# Side-chain swaps in a minibinder against an OmpR/PhoB-type domain

The target is an OmpR/PhoB-type domain-containing protein from *Brotocaccenecus cirricatena*.

Target sequence: MVAPKHIQNPNEIVIKLFGSIEIYTSRGVIYEEQIKSPKLCKLLVYLLLSKKTLHQPMKIADSLWPDDERNSEKICSNLRGLVYRFRRTFQLISDEDLIVSTQAGYRLNPNLKIITDFAQFDKLGKEAC

Starting minibinder: MKKKKRLIKLVENMLKDASKLYKKIQSSDGSDSEADKEILKEIKDLKRKFKKFKKKLRKKMDD

Predicted structure:
């Protein structure tokens, strides 16, 4: 993926997902080593690749903690903690939240324009043609 | 042609990285989960799109 040289819109987020994770805003960049958590990386992979807009916490938590004895309160609490840790990291480069919690579950923030490496190939292909 | 050659290399790198991610999720203990099955399908679908796109780019370079 080509790293963006200029992101001027504060609501525009560019994410390299394949390979190592890189998240770019108008204020800076977060690299995967700053995320520090394999489970957080897997959460981001899930949210960015899924066709669903809204994600039930229990379904995500089952994926992230498959070996834990089924205690739905514990693993959903773990997920809330994981989301809070990412929110802190993302605050380094944005005043917005990338992941938002609603009554029905988690979703990517609908007020952000999220551009991913795998979605950009259509645009680059048009330029090559 | 420099632009198309760079795009083909970008697509090849994305295919390599997508395959790595697929194997990582497939080999994880949570691979039987509904969420993991969904993501594996999405990665597979993206790989098909990337391969098709690469084929189109190579055809245009040969013209």
């Amino acid at each position: 993926m080509v790293a963006p040289k200029h992101i001027q819109n504060p609501n525009e987020i560019v994410i390299k997902l394949f390979g190592s994770i890189e998240i770019y805003t108008s204020r800076g960049v977060i690299y995967e080593e700053q995320i520090k958590s394999p489970k957080l990386c897997k959460l981001l992979v899930y949210l960015l690749l899924s066709k669903k807009t809204l994600h039930q916490p229990m379904k995500i938590a089952d994926s992230l903690w498959p070996d834990d004895e089924r205690n739905s309160e514990k693993i959903c609490s773990n997920l809330r903690g994981l989301v809070y840790r990412f929110r802190r990291t993302f605050q380094l480069i944005s005043d917005e939240d990338l992941i938002v919690s609603t009554q029905a579950g988690y979703r990517l923030n609908p007020n952000l324009k999220i551009i991913t490496d795998f979605a950009q190939f259509d645009k680059l292909g048009k330029e090559a043609c | 042609m420099k632009k198309k050659k760079r795009l083909i290399k970008l697509v090849e790198n994305m295919l390599k990285d997508a395959s790595k991610l697929y194997k990582k999720i497939q080999s994880s203990d949570g691979s039987d989960s509904e969420a993991d099955k969904e993501i594996l399908k999405e990665i597979k679908d993206l790989k098909r799109k990337f391969k098709k796109f690469k084929k189109k780019l190579r055809k245009k370079m040969d013209d």

All structures and outcomes here come from comparing predicted complexes, and none is measured.

## The two helices and their connecting loop

The I25->W variant looks like a step backward in predicted binding. On binder helix 1, isoleucine only grazes target V45, whereas tryptophan lies against K42, V45 and Y46. The added contact does not explain the loss, and the starting design remains the incumbent.

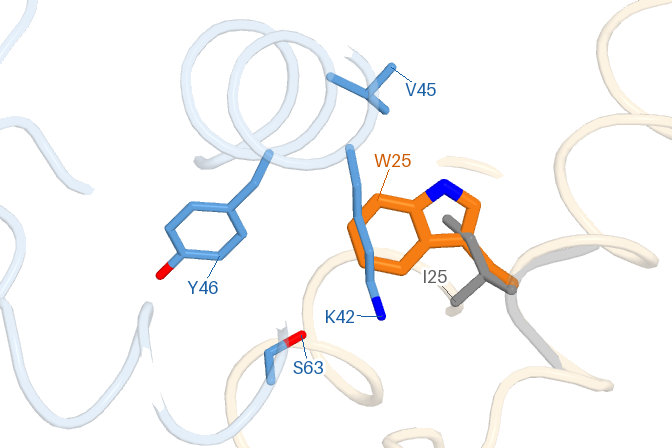
I25->W beside target K42, V45, Y46 and S63, with the old side chain gray, the new one orange and target residues blue. Here and below, any dashes link polar atoms that lie close in one sampled model; a bond that most other predictions lack is treated as absent in the text.

The helix 2 swap L57->F can be called a heavy loser for predicted binding. Leucine has no stable target contact, and the phenylalanine variant cannot be placed reliably, leaving the cause open.

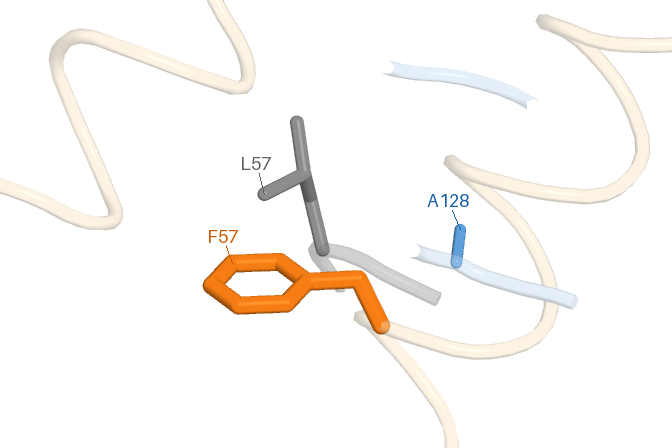
L57->F near target A128.

Against the incumbent, D29->I is computed to be worse. The loop aspartate rests on target P66; isoleucine loses that contact, and binder S33 leaves target S63. This loop position may prefer a polar side chain to a branched hydrocarbon.

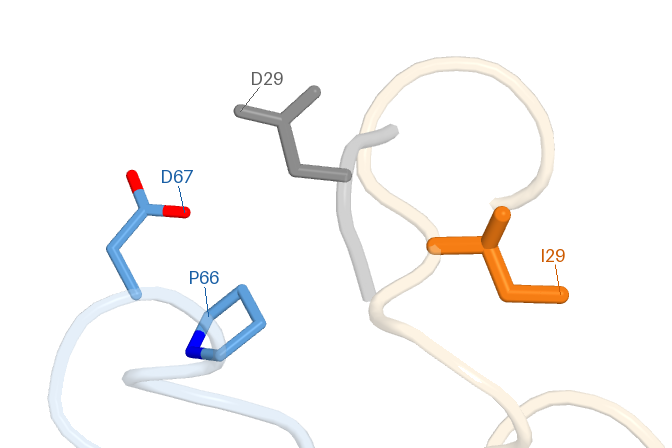
D29->I beside target P66 and D67.

Given L57->K, binding is expected to be greatly diminished. Neither residue holds a target contact, but packing shifts elsewhere: binder M14 trades target F118 for F121, binder L46 gains target F121 and D122, and binder F50 and F53 lose target F18 and F121, respectively. The damage may therefore be indirect.

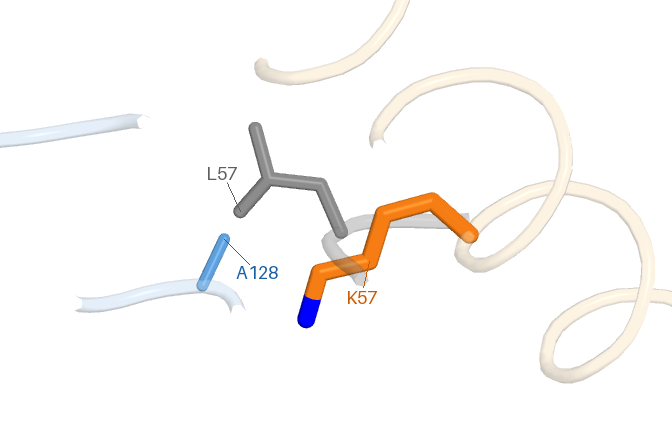
L57->K near target A128.

## Helix 2 and the target's C-terminal helix

What F53->Y produces is tighter predicted binding, and this variant becomes the incumbent. Phenylalanine sits against target F121 and G125. Tyrosine lies along D122, G125, K126 and C129 and hydrogen-bonds to both the side chain and backbone of D122. Its hydroxyl plausibly supplies a polar anchor while the ring continues to pack. Binder F50 also gains target D122, and binder L57 reaches target C129.

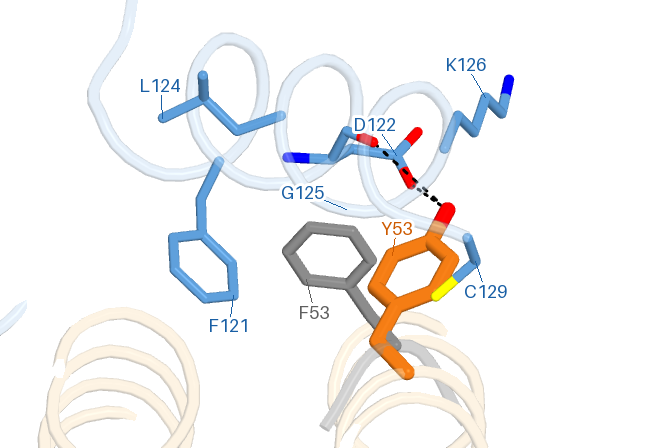
F53->Y among target F121, D122, G125, K126 and C129.

The L7->W/A35->G/L46->K/K49->R variant looks like a long step backward in the prediction. Binder W7 adds packing on target L124 and A128, and binder R49 preserves a salt bridge to target D122, but glycine nearly abandons target Y46. Binder K46 keeps target F118 and gains a salt bridge to D122 while losing F18. Placing a charge beside these aromatic rings may be costly, although no swap is isolated.

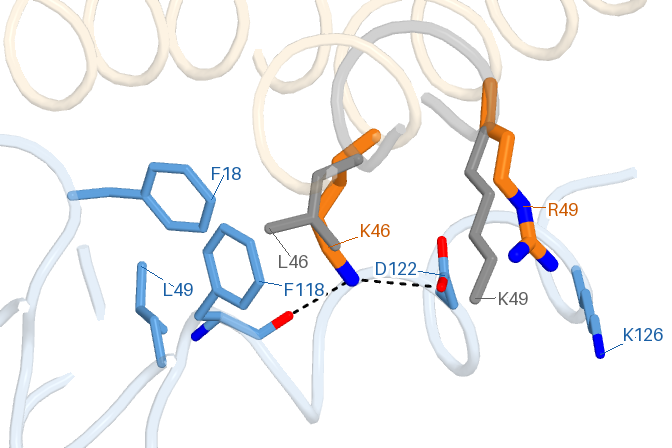
L46->K/K49->R with target F18, L49, F118 and D122.

## The loop and its flanking helices

S27->N can be called neutral for predicted binding and is not kept. Neither serine nor asparagine engages the target from this helix 1 position.

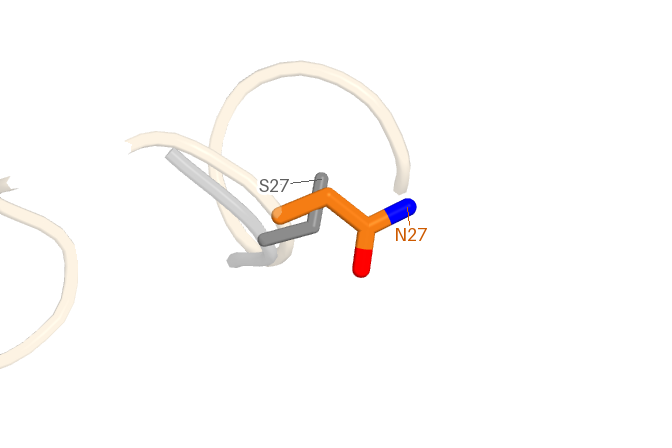
S27->N, with no target residue close enough to draw.

Relative to the incumbent, E42->Q is computed to be about equivalent and is not adopted. Both side chains reach from helix 2 to target L49 and K51, suggesting that the negative charge is dispensable.

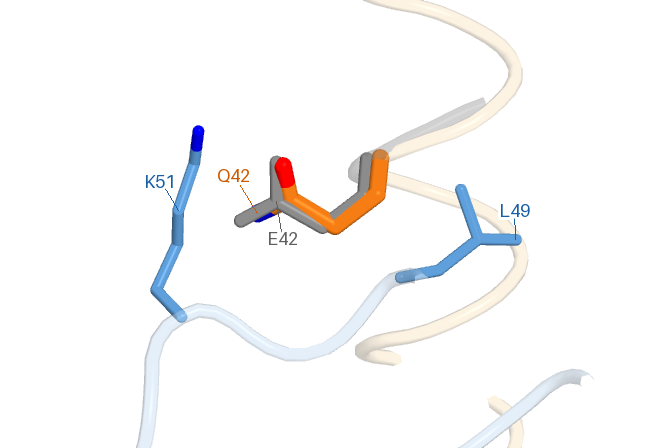
E42->Q beside target L49 and K51.

With D36->F/E38->D/I43->V/Y53->Q, binding is expected to diminish. Phenylalanine replaces a salt bridge to target K42 and a hydrogen bond to S63 with packing. The shorter binder D38 loses target S50 and K52, and valine scarcely reaches target L49. Glutamine retains only target G125, giving up the hydrogen bonds to D122. Any of these helix 2 losses could contribute.

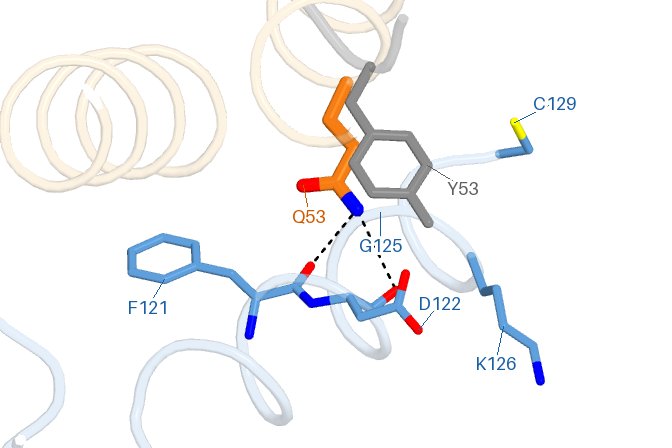
Y53->Q with target D122, G125, K126 and C129.

What A35->M/D36->N/E42->Y/F50->M yields is weaker modelled binding. Binder M35 extends beyond target Y46 to I60, S63 and L64. However, asparagine reduces the salt bridge with target K42 to a hydrogen bond, tyrosine loses target K51, and binder M50 keeps target F121 without F118 or D122. These losses may together outweigh the new packing.

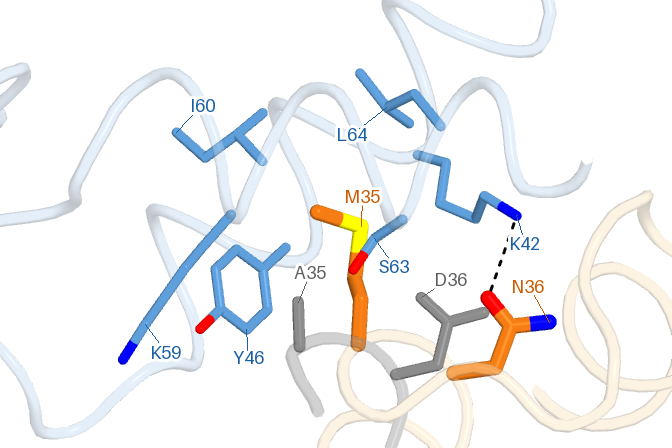
A35->M/D36->N among target K42, Y46, I60, S63 and L64.

The R58->E variant looks like a wash in the prediction, so the incumbent stands. Neither residue has a lasting target contact from this helix 2 position, which probably explains why charge reversal is tolerated.

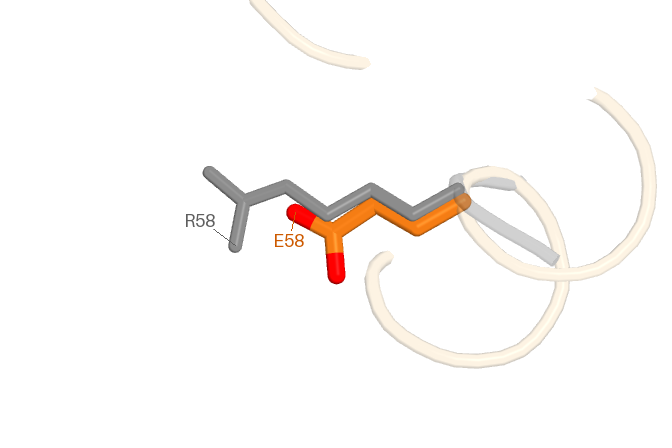
R58->E, with no target residue near enough to show.

E34->F/E38->D/I43->V/L57->I counts as a heavy loser for predicted binding. In the loop, phenylalanine gives up a salt bridge with target K59 and settles against K42, S63 and L64. Binder D38 and V43 again fall short of their partners, while isoleucine shifts from target C129 to A128. Lost charge pairing is a plausible cause, though not an isolated one.

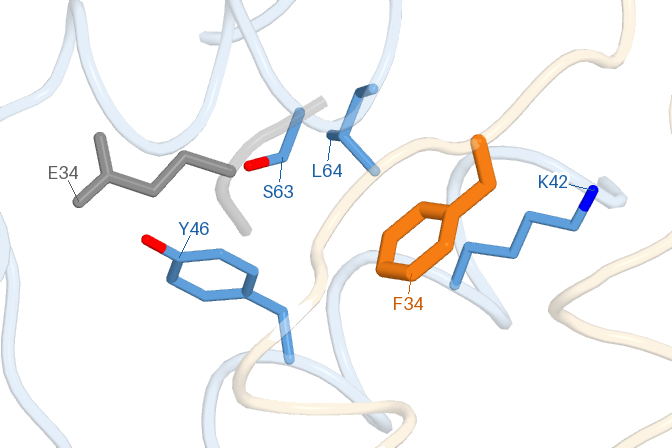
E34->F with target K42, Y46, S63 and L64, the old binder laid onto the new pose.

Compared with the incumbent, S33->T is computed to be much the same and is set aside. Both small hydroxyl-bearing residues rest on target S63, so the loop appears to accommodate the extra methyl group.

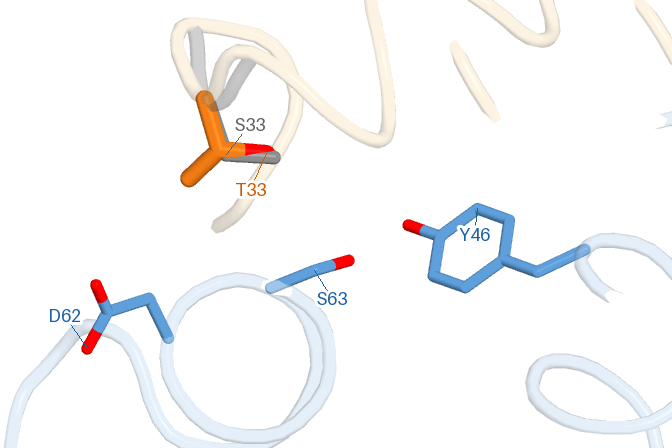
S33->T near target Y46, D62 and S63.

## The helical faces around target F18 and F121

Given D17->E, expected binding is essentially unaltered, and aspartate stays. Either acid lies against target F18 and G19 from helix 1, and the longer chain finds no new partner.

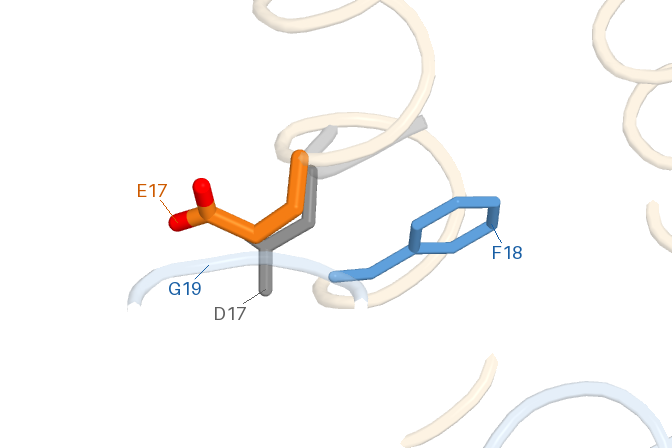
D17->E beside target F18 and G19.

What D17->Y/A18->M/I39->R/Y53->N produces is far weaker predicted binding. The swaps enlarge two residues facing target F18, put a charge where isoleucine meets target Y46, and remove the tyrosine that bonds to target D122. Each could be harmful, but the variant has no dependable pose from which to judge.

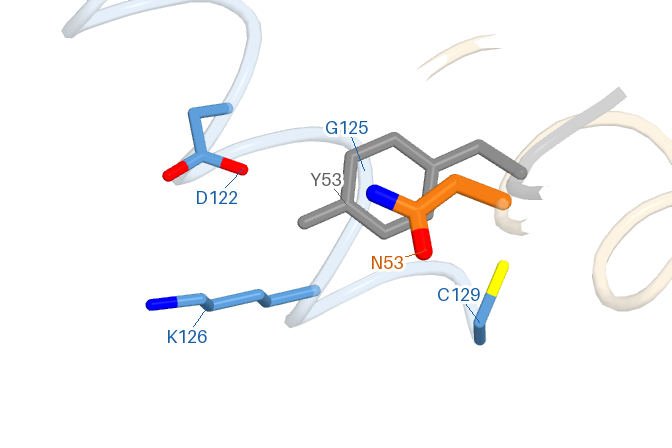
Y53->N with target D122, G125, K126 and C129, the variant laid onto the earlier design's pose.

M61->L is best called neutral for predicted binding and is not carried forward. Near the end of helix 2, neither hydrophobic residue makes steady contact with the target.

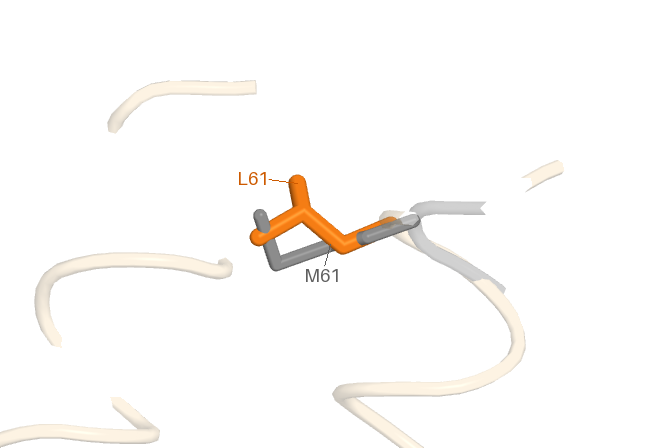
M61->L, with no target residue within drawing range.

Against the incumbent, V11->F/D29->E/I39->V/L57->F is computed to be better, and all four swaps are carried forward. On helix 1, binder F11 covers target L124 as well as the F121 that valine already touches. On helix 2, binder F57 adds target A128 to C129. Glutamate preserves the loop's contacts with target K42 and P66, still near the like-charged D67, and binder V39 stays on target Y46.

Broader aromatic packing along the target's C-terminal helix is a reasonable explanation, but no single swap can take the credit. L57->F alone fares far worse in the starting design, so its effect seems to depend on context, perhaps on binder Y53 or F11.

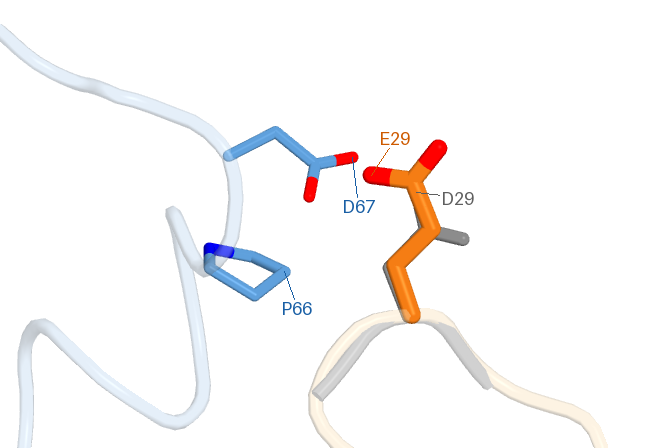
D29->E beside target P66 and D67.

The S28->G/V39->A/F50->Q/F57->L variant looks like a major step backward in predicted binding. Glycine loses the loop serine's hydrogen bond to target K42, and alanine leaves target Y46. Glutamine holds target F121 but not F118 or D122, while leucine merely brushes target A128. Every swap removes contact, so the loss may be cumulative.

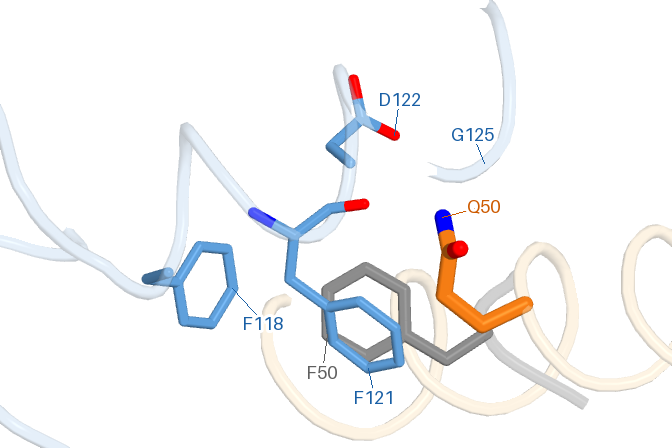
F50->Q with target F118, F121, D122 and G125.

F50->K can be called a severe loser for predicted binding. Phenylalanine spans target F118, F121 and D122, whereas lysine only skims F121 and forms no salt bridge with D122. This lone swap suggests that the patch needs a broad nonpolar ring, for which a flexible, charged chain is a poor substitute.

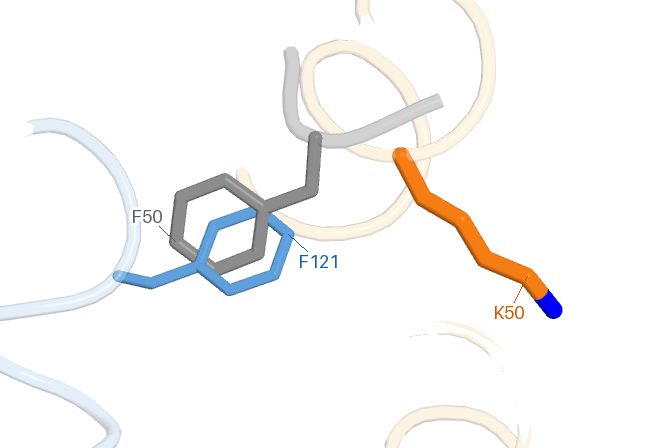
F50->K near target F121, the old binder laid onto the new pose.

## The interface as a whole

The best design carries V11->F/D29->E/I39->V/F53->Y/L57->F. It is predicted to bind better than the start, with a confidently modelled interface.

Final sequence: MKKKKRLIKLFENMLKDASKLYKKIQSSEGSDSEADKEVLKEIKDLKRKFKKYKKKFRKKMDD

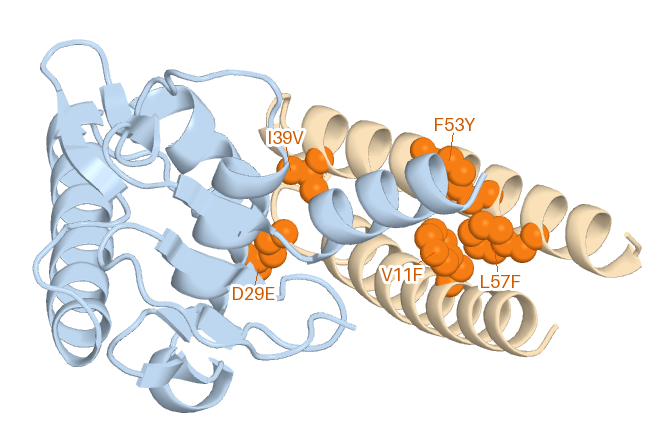
The final complex, with the target pale blue, the binder pale orange and side chains that differ from the start as orange spheres.

The predictions favor a hydrophobic face over target F18, F118, F121 and L124, supplied by binder L7, L10, F11, M14, A18, L21, L46 and F50. Single swaps most clearly support phenylalanine at binder position 50 and tyrosine at 53, where it hydrogen-bonds to target D122. Phenylalanines at binder positions 11 and 57 are supported only in combination.

Around the loop, the predictions favor acidic binder residues at 34, 36 and 38 to pair with target K59, K42 and K52, and aliphatic ones at 35, 39 and 43 against target Y46 and L49, although this evidence comes from combined swaps. Binder position 29 appears better served by an acid than by isoleucine. The single swaps tried at binder positions 17, 27, 33, 42, 58 and 61 make little difference.

The predictions disfavor lysine at binder positions 50 and 57, tryptophan at 25, and combinations that shorten contacting side chains or trade the salt bridges around the loop for bulk.